Side-chain swaps in a minibinder against a bacterial response regulator

The target is a bacterial response regulator with CheY-like receiver, AAA-type ATPase, and DNA-binding domains.

Target sequence, possibly a single domain: MTVRHILIVDDDEDIRDVAQVALEVVGGWQVSMASSGSEGLQIAATQQPDAILLDVMMPDMDGIETFQKLQANPATAQIPVILLTAKVQASDRQRFVGLKVAGTIPKPFKTMTLANSVAEILGWED

Starting binder sequence: SPRERLARALEREFIDLLDAIERSVADFQEADRAGDPRRRLRAGLLTKYLIDRIRIVFAQYKAAIA

Computed backbone of the complex, before any changes:
């Protein structure tokens, strides 16, 4: 059984740190962290994570733009992406229509079940 | 081994801390929706305390399993 590697892209240090603990301790996975969309693109290309948890609402390069750049780069286009979304109005959900993301997880996420949610979205059975 | 026992003990503390963070965030959100600024402040401070605590415990855990 190989240890899975998750990249978390979120500009909020508290969210990154809590998610890291939840995924490493409860999920048993390796976690890398990026504090911006740009950093996330670089780490995804160099470290080739098995999945990316990507915050939508970030300054400068938001999660939608980051996802589009991941898809446009052949080195990262195949990496499944799960969006971390705040509660949004139905009209804002139109921004997600047509995106080929693996799934979405609402923020704030449930810390005790975050790893299970990720595994269910991605079809991981560990 | 003593290191393995410490790691298992810290894992239990993690579960408690993660659960407490989840509850304190929910309390913060509920206080915000209710327009209760004292409760909101207390929940926010508790959440920040718990996150600081989990950082410390996580560093100990990583050292124990290294």
């Amino acid at each position: 059984m190989t240890v899975r590697h998750i990249l978390i892209v979120d500009d909020d240090e508290d969210i990154r740190d809590v998610a890291q603990v939840a995924l490493e301790v409860v999920g048993g996975w390796q976690v890398s962290m990026a504090s911006s969309g740009s950093e996330g693109l670089q780490i995804a290309a160099t470290q080739q994570p098995d999945a990316i948890l990507l915050d939508v609402m970030m300054p400068d390069m938001d999660g939608i733009e980051t996802f589009q750049k991941l898809q446009a780069n052949p080195a990262t286009a195949q990496i499944p992406v799960i969006l971390l979304t705040a509660k949004v109005q139905a009209s804002d959900r139109q921004r997600f229509v047509g995106l080929k993301v693996a799934g979405t997880i609402p923020k704030p996420f449930k810390t005790m079940t975050l790893a299970n949610s990720v595994a269910e979205i991605l079809g991981w059975e560990d | 081994s003593p290191r393995e026992r410490l790691a298992r003990a810290l894992e239990r503390e993690f579960i408690d801390l993660l659960d407490a963070i989840e509850r304190s965030v929910a309390d913060f959100q509920e206080a915000d929706r209710a327009g209760d600024p004292r409760r909101r402040l207390r929940a926010g401070l508790l959440t920040k305390y718990l996150i600081d605590r989990i950082r410390i415990v996580f560093a100990q855990y990583k050292a124990a399993i290294a």

All structures and binding outcomes here are computed predictions, not measurements.

Would the binder be predicted to hold the target more firmly with E22D?

Result: Yes, much more firmly. On binder helix 1, Glu22 lies against target Lys110 and hydrogen-bonds to the Thr111 side chain and the backbone of Thr111 and Met112. The shorter Asp22 gives up the Met112 bond, keeps the rest and also packs against Thr111. The binder shifts, bringing its Ile21 and Val25 onto target Val18, while its Phe14 and Leu18 leave target Val21. A shorter reach may seat the helix better against the target loop. This variant becomes the incumbent, the best design so far and the base for further swaps.

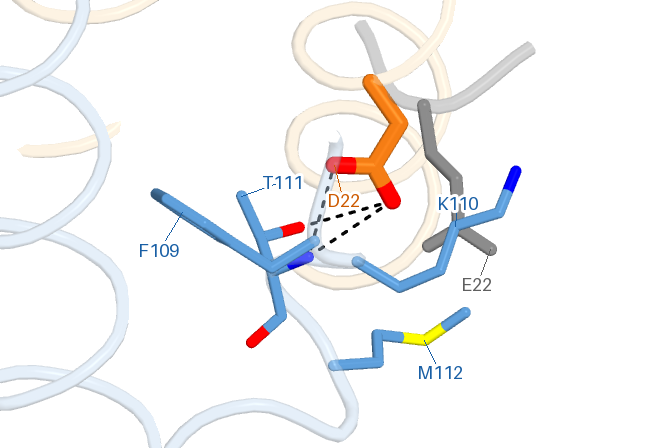
E22D beside target Phe109, Lys110, Thr111 and Met112, with the old side chain gray, the new one orange and target residues blue. Dashes in these pictures mark polar contacts in a single prediction; a bond that most other predictions lack is treated as absent in the text.

Is the I54L variant expected to keep, gain or lose binding?

Result: Likely to gain binding. On binder helix 2, either side chain rests on target Val21. Elsewhere, binder Ile15 regains target Met112, while binder Leu18 and Arg55 lose contacts with target Thr111 and Gln20, respectively. Leucine's greater preference for helices may help, though the contacts offer no clear explanation. I54L is carried forward.

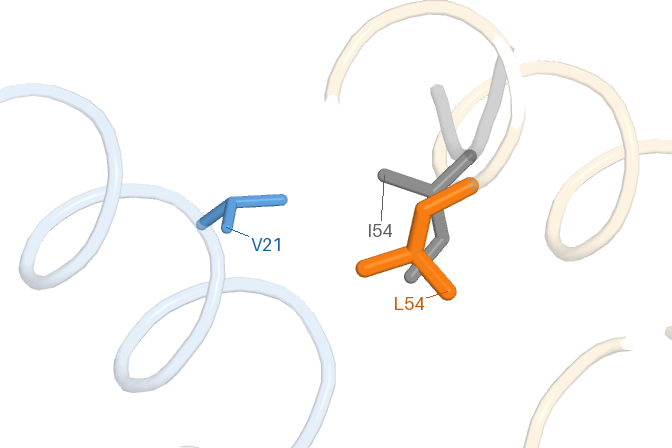
I54L beside target Val21.

Is D32E likely to strengthen binding?

Result: No, probably neutral. Asp32 on binder helix 1 sits near the likewise negative target Asp12, and glutamate leaves that pairing of like charges in place. Binder Gln29 slips off target Pro108 at little apparent cost. The incumbent stays.

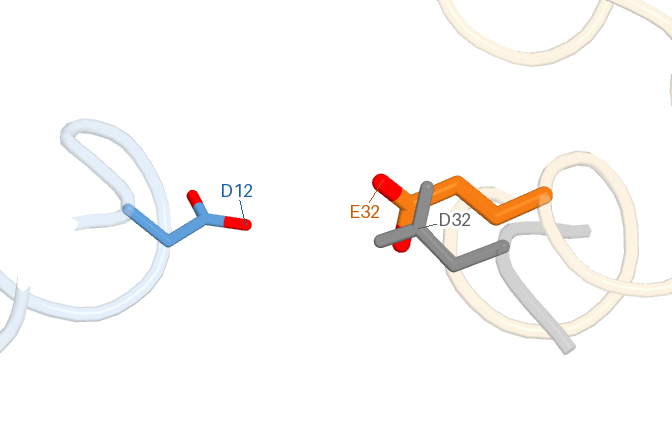
D32E near target Asp12.

Verdict on D22S?

Result: Predicted to be strongly detrimental. Binder Asp22 nestles against target Lys110 and Thr111 and hydrogen-bonds to the latter. With serine, the binder cannot be placed reliably, so its new contacts are unknown. A short, neutral hydroxyl probably cannot replace the carboxylate at this loop. Asp22 stays.

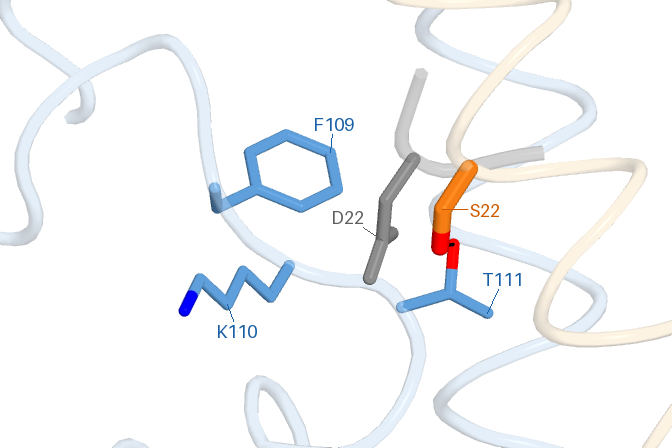
D22S with target Phe109, Lys110 and Thr111.

Would D22P give the binder a firmer predicted hold?

Result: No, a far weaker one. This variant also has no dependable modelled position on the target. Proline lacks the side-chain oxygens that binder Asp22 offers target Thr111, and it tends to distort helices; either could contribute. The swap is set aside.

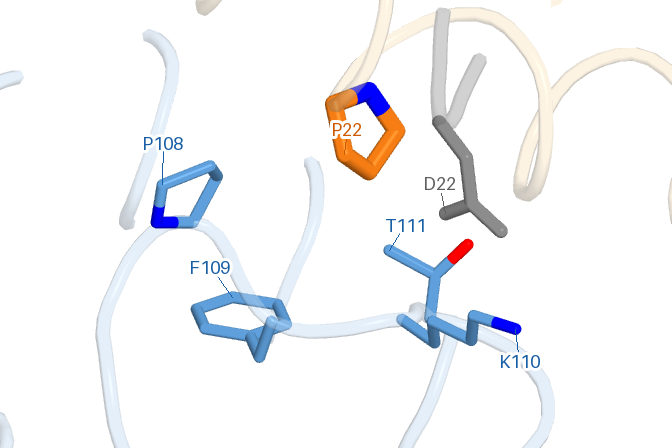
D22P with target Pro108, Phe109, Lys110 and Thr111.

Should we expect the F58I variant to keep, gain or lose binding?

Result: Likely to lose binding. Ile58 on binder helix 2 still meets target Val25, as Phe58 does, but binder Leu54 and Arg55 both come away from target Val21. The cost may lie in that neighbouring packing. The incumbent keeps Phe58.

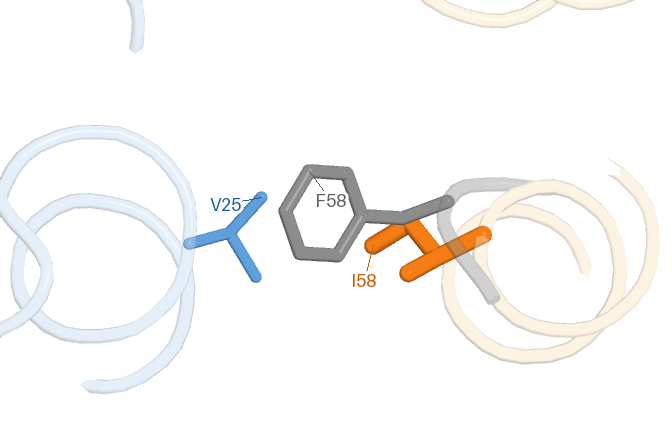
F58I beside target Val25.

Is K48L likely to strengthen binding?

Result: No, it probably weakens it greatly. Lys48 on binder helix 2 forms salt bridges with target Glu13, Asp14 and Asp17, whereas leucine only grazes Asp14. The binder moves, gaining contacts with target Val21 but pulling its Ile21 and Val25 off target Val18. This acidic patch appears to need a positive partner, so Lys48 stays.

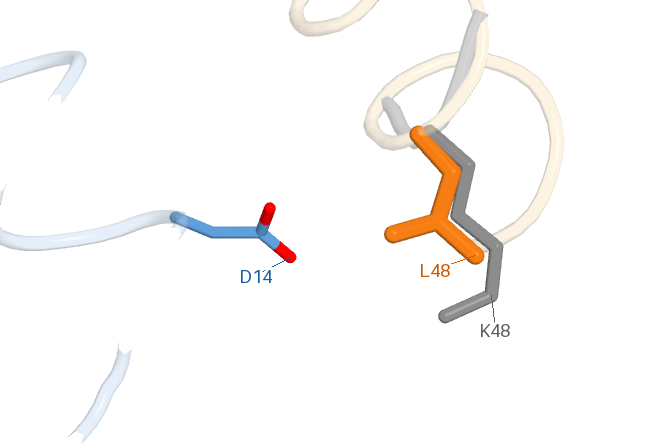
K48L near target Asp14, with the old binder laid onto the new pose.

What is the verdict on K48Y?

Result: Strongly detrimental, by prediction. Binder Tyr48 loses lysine's salt bridges and finds no lasting partner on the target. The binder shifts again, and a new hydrogen bond from its Asp22 to the target Met112 backbone does not compensate. Since tyrosine and leucine both fare badly, the missing charge is the likely common cause. The incumbent is unchanged.

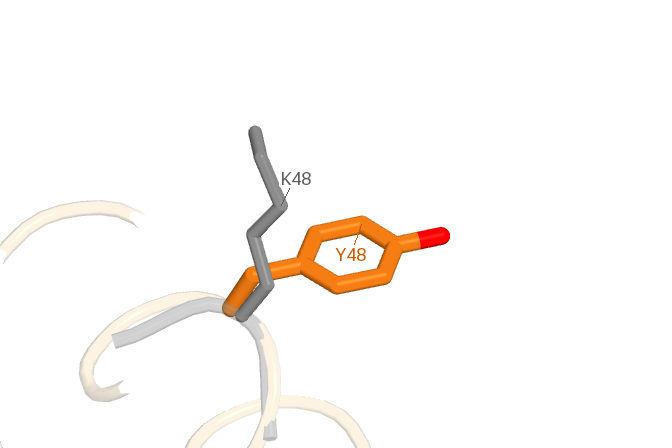
K48Y, with the old binder laid onto the new pose and no target residue close enough to draw.

With F14V, would the modelled binder hold on more firmly?

Result: Yes, more firmly. Phe14 on binder helix 1 presses against target Val25, which the smaller valine merely brushes. In return, binder Leu54 reaches that same target valine, binder Leu18 regains target Thr111, and binder Arg55 hydrogen-bonds to target Gln20 again. Removing the bulky ring may let the surrounding side chains settle closer. F14V joins the incumbent.

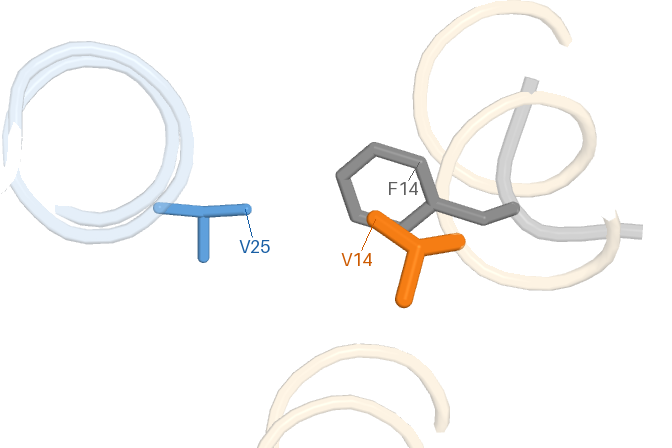
F14V beside target Val25.

Is the G44R variant expected to keep, gain or lose binding?

Result: Likely to keep it. Gly44 on binder helix 2 hardly reaches target Asp14, while arginine lies against it and forms a salt bridge. However, binder Phe28 loses target Asp14 and binder Val25 loses target Val18. The gains and losses may cancel, and the swap is not kept.

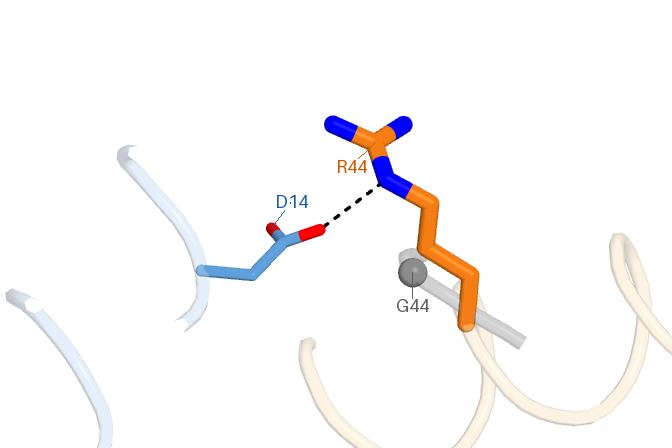
G44R beside target Asp14.

Is I51L likely to strengthen binding?

Result: No, it probably weakens it. Both side chains, on binder helix 2, contact target Asp17, Val18 and Val21. With leucine, though, binder Leu54 leaves target Val25, and binder Arg55 loses target Gln20 and Val21. Isoleucine's branching near the backbone may fit this spot better, even though the same swap helps at binder position 54. Ile51 stays.

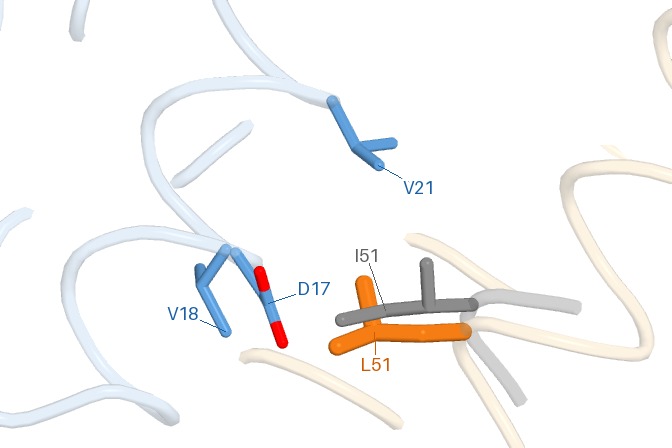
I51L with target Asp17, Val18 and Val21.

Verdict on D22P, now that the incumbent carries Val14?

Result: Again predicted to be strongly detrimental. Binder Pro22 touches target Thr111 but loses aspartate's hydrogen bonds and its contact with target Lys110. The binder shifts, with its Leu18 gaining target Val21 and Ala22 and its Ile21 and Val25 leaving target Val18. Packing alone seems a poor substitute for polar bonds to the loop. Asp22 is retained.

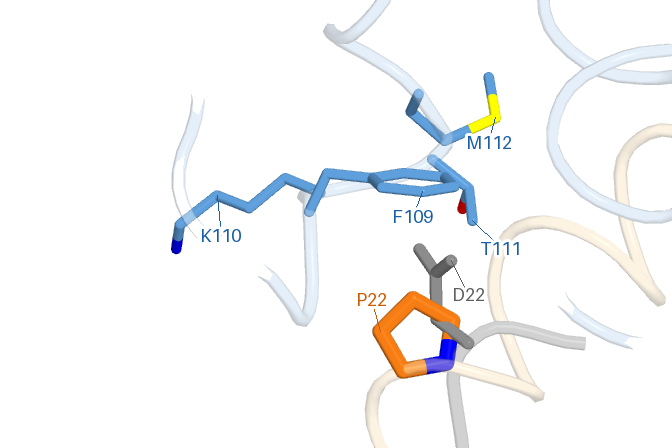
D22P with target Phe109, Lys110, Thr111 and Met112.

Would F58M be expected to make the binder hold more firmly?

Result: No, less firmly. Methionine preserves the contact between binder position 58 and target Val25, but binder Arg55 loses target Val21, as it does with F58I. In this pose, the rigid ring may support nearby packing better than either replacement. Phe58 remains.

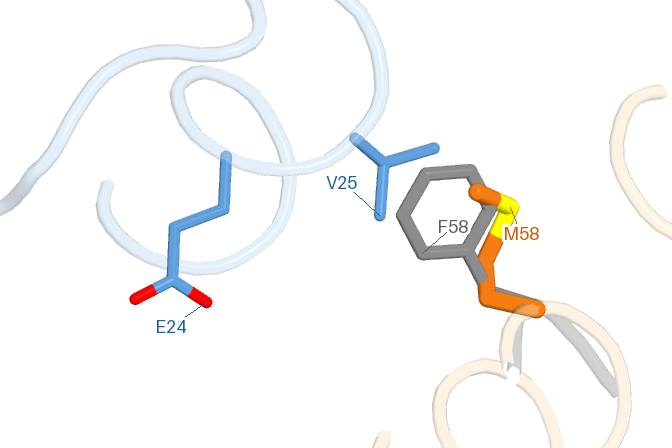
F58M with target Glu24 and Val25.

Will the E11R variant keep, gain or lose predicted binding?

Result: Likely to gain binding. Glu11 on binder helix 1 has no stable target contact, while arginine lies along target Val25 and hydrogen-bonds to its backbone. The binder repositions: its Val14 and Ile15 also settle on that valine and its Leu18 meets target Val21, although its Ile21 and Val25 leave target Val18. Arginine's length and ability to donate hydrogen bonds probably suit this site. E11R joins the incumbent.

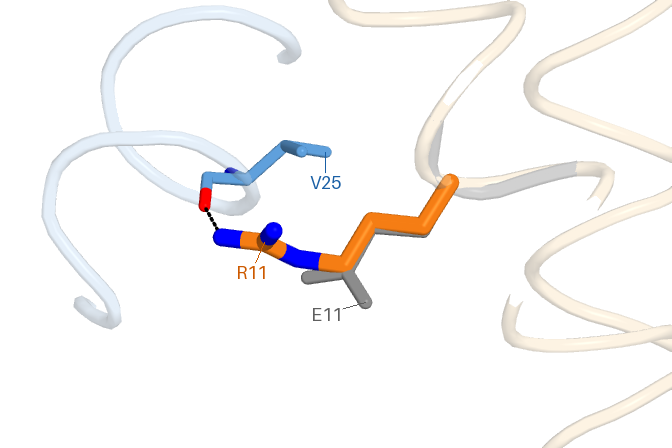
E11R beside target Val25, with the old binder laid onto the new pose.

Is V25A likely to strengthen binding?

Result: No, probably neutral. The binder's own Val25, on helix 1, rests on target Pro108, and the shorter alanine does not sustain that contact. It apparently contributes little. The incumbent stays as it is.

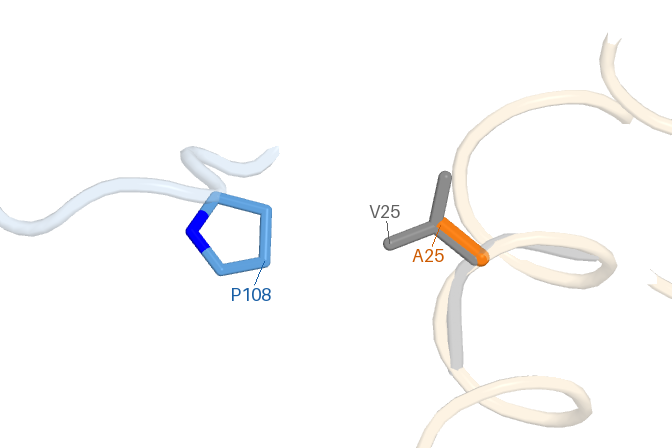
V25A near target Pro108.

Verdict on F58M with Arg11 in the binder?

Result: Predicted to be neutral. Binder Phe58 now spans target Gln20, Val21, Glu24 and Val25, and methionine keeps just the valines. That hydrophobic contact may suffice in this pose, which suggests that a swap's cost depends on the rest of the design. The swap is not carried forward.

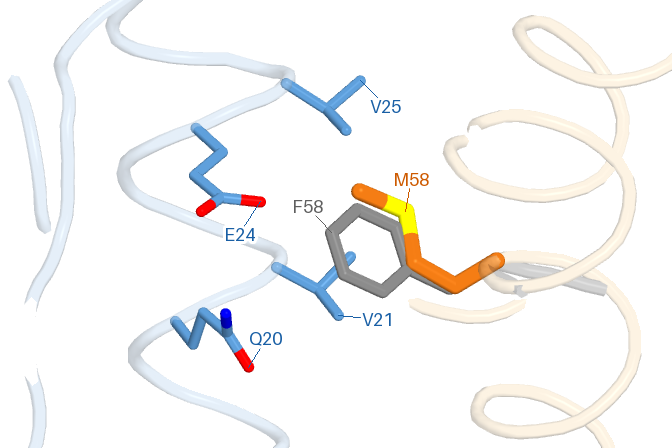
F58M with target Gln20, Val21, Glu24 and Val25.

The best design overall is E11R+F14V+E22D+I54L. It is predicted to bind far better than the start, and its interface is modelled with confidence.

Final binder sequence: SPRERLARALRREVIDLLDAIDRSVADFQEADRAGDPRRRLRAGLLTKYLIDRLRIVFAQYKAAIA

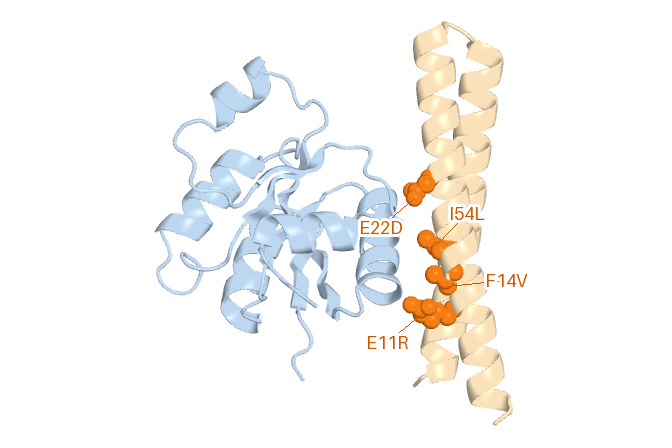
The whole final complex, with the target pale blue, the binder pale orange and the side chains that differ from the start as orange spheres.

What does this target want from a binder? The predictions most strongly favor aspartate at binder position 22, hydrogen-bonded to the target loop at Thr111 and Met112, and positively charged lysine at position 48, facing the acidic patch around target Asp14. Binder Arg55 and Lys62 also form salt bridges, though no variant tests them directly.

Along the target's hydrophobic stretch of Val18, Val21 and Val25, the predictions favor isoleucine at binder position 51, leucine at 54, a compact valine at 14 and an arginine at 11 that reaches the target backbone. Phenylalanine suits position 58, where methionine matches it only once Arg11 is present. The swaps to avoid are chiefly serine or proline at 22, a return to glutamate there, and uncharged leucine or tyrosine at 48; leucine at 51 and isoleucine at 58 carry smaller predicted costs.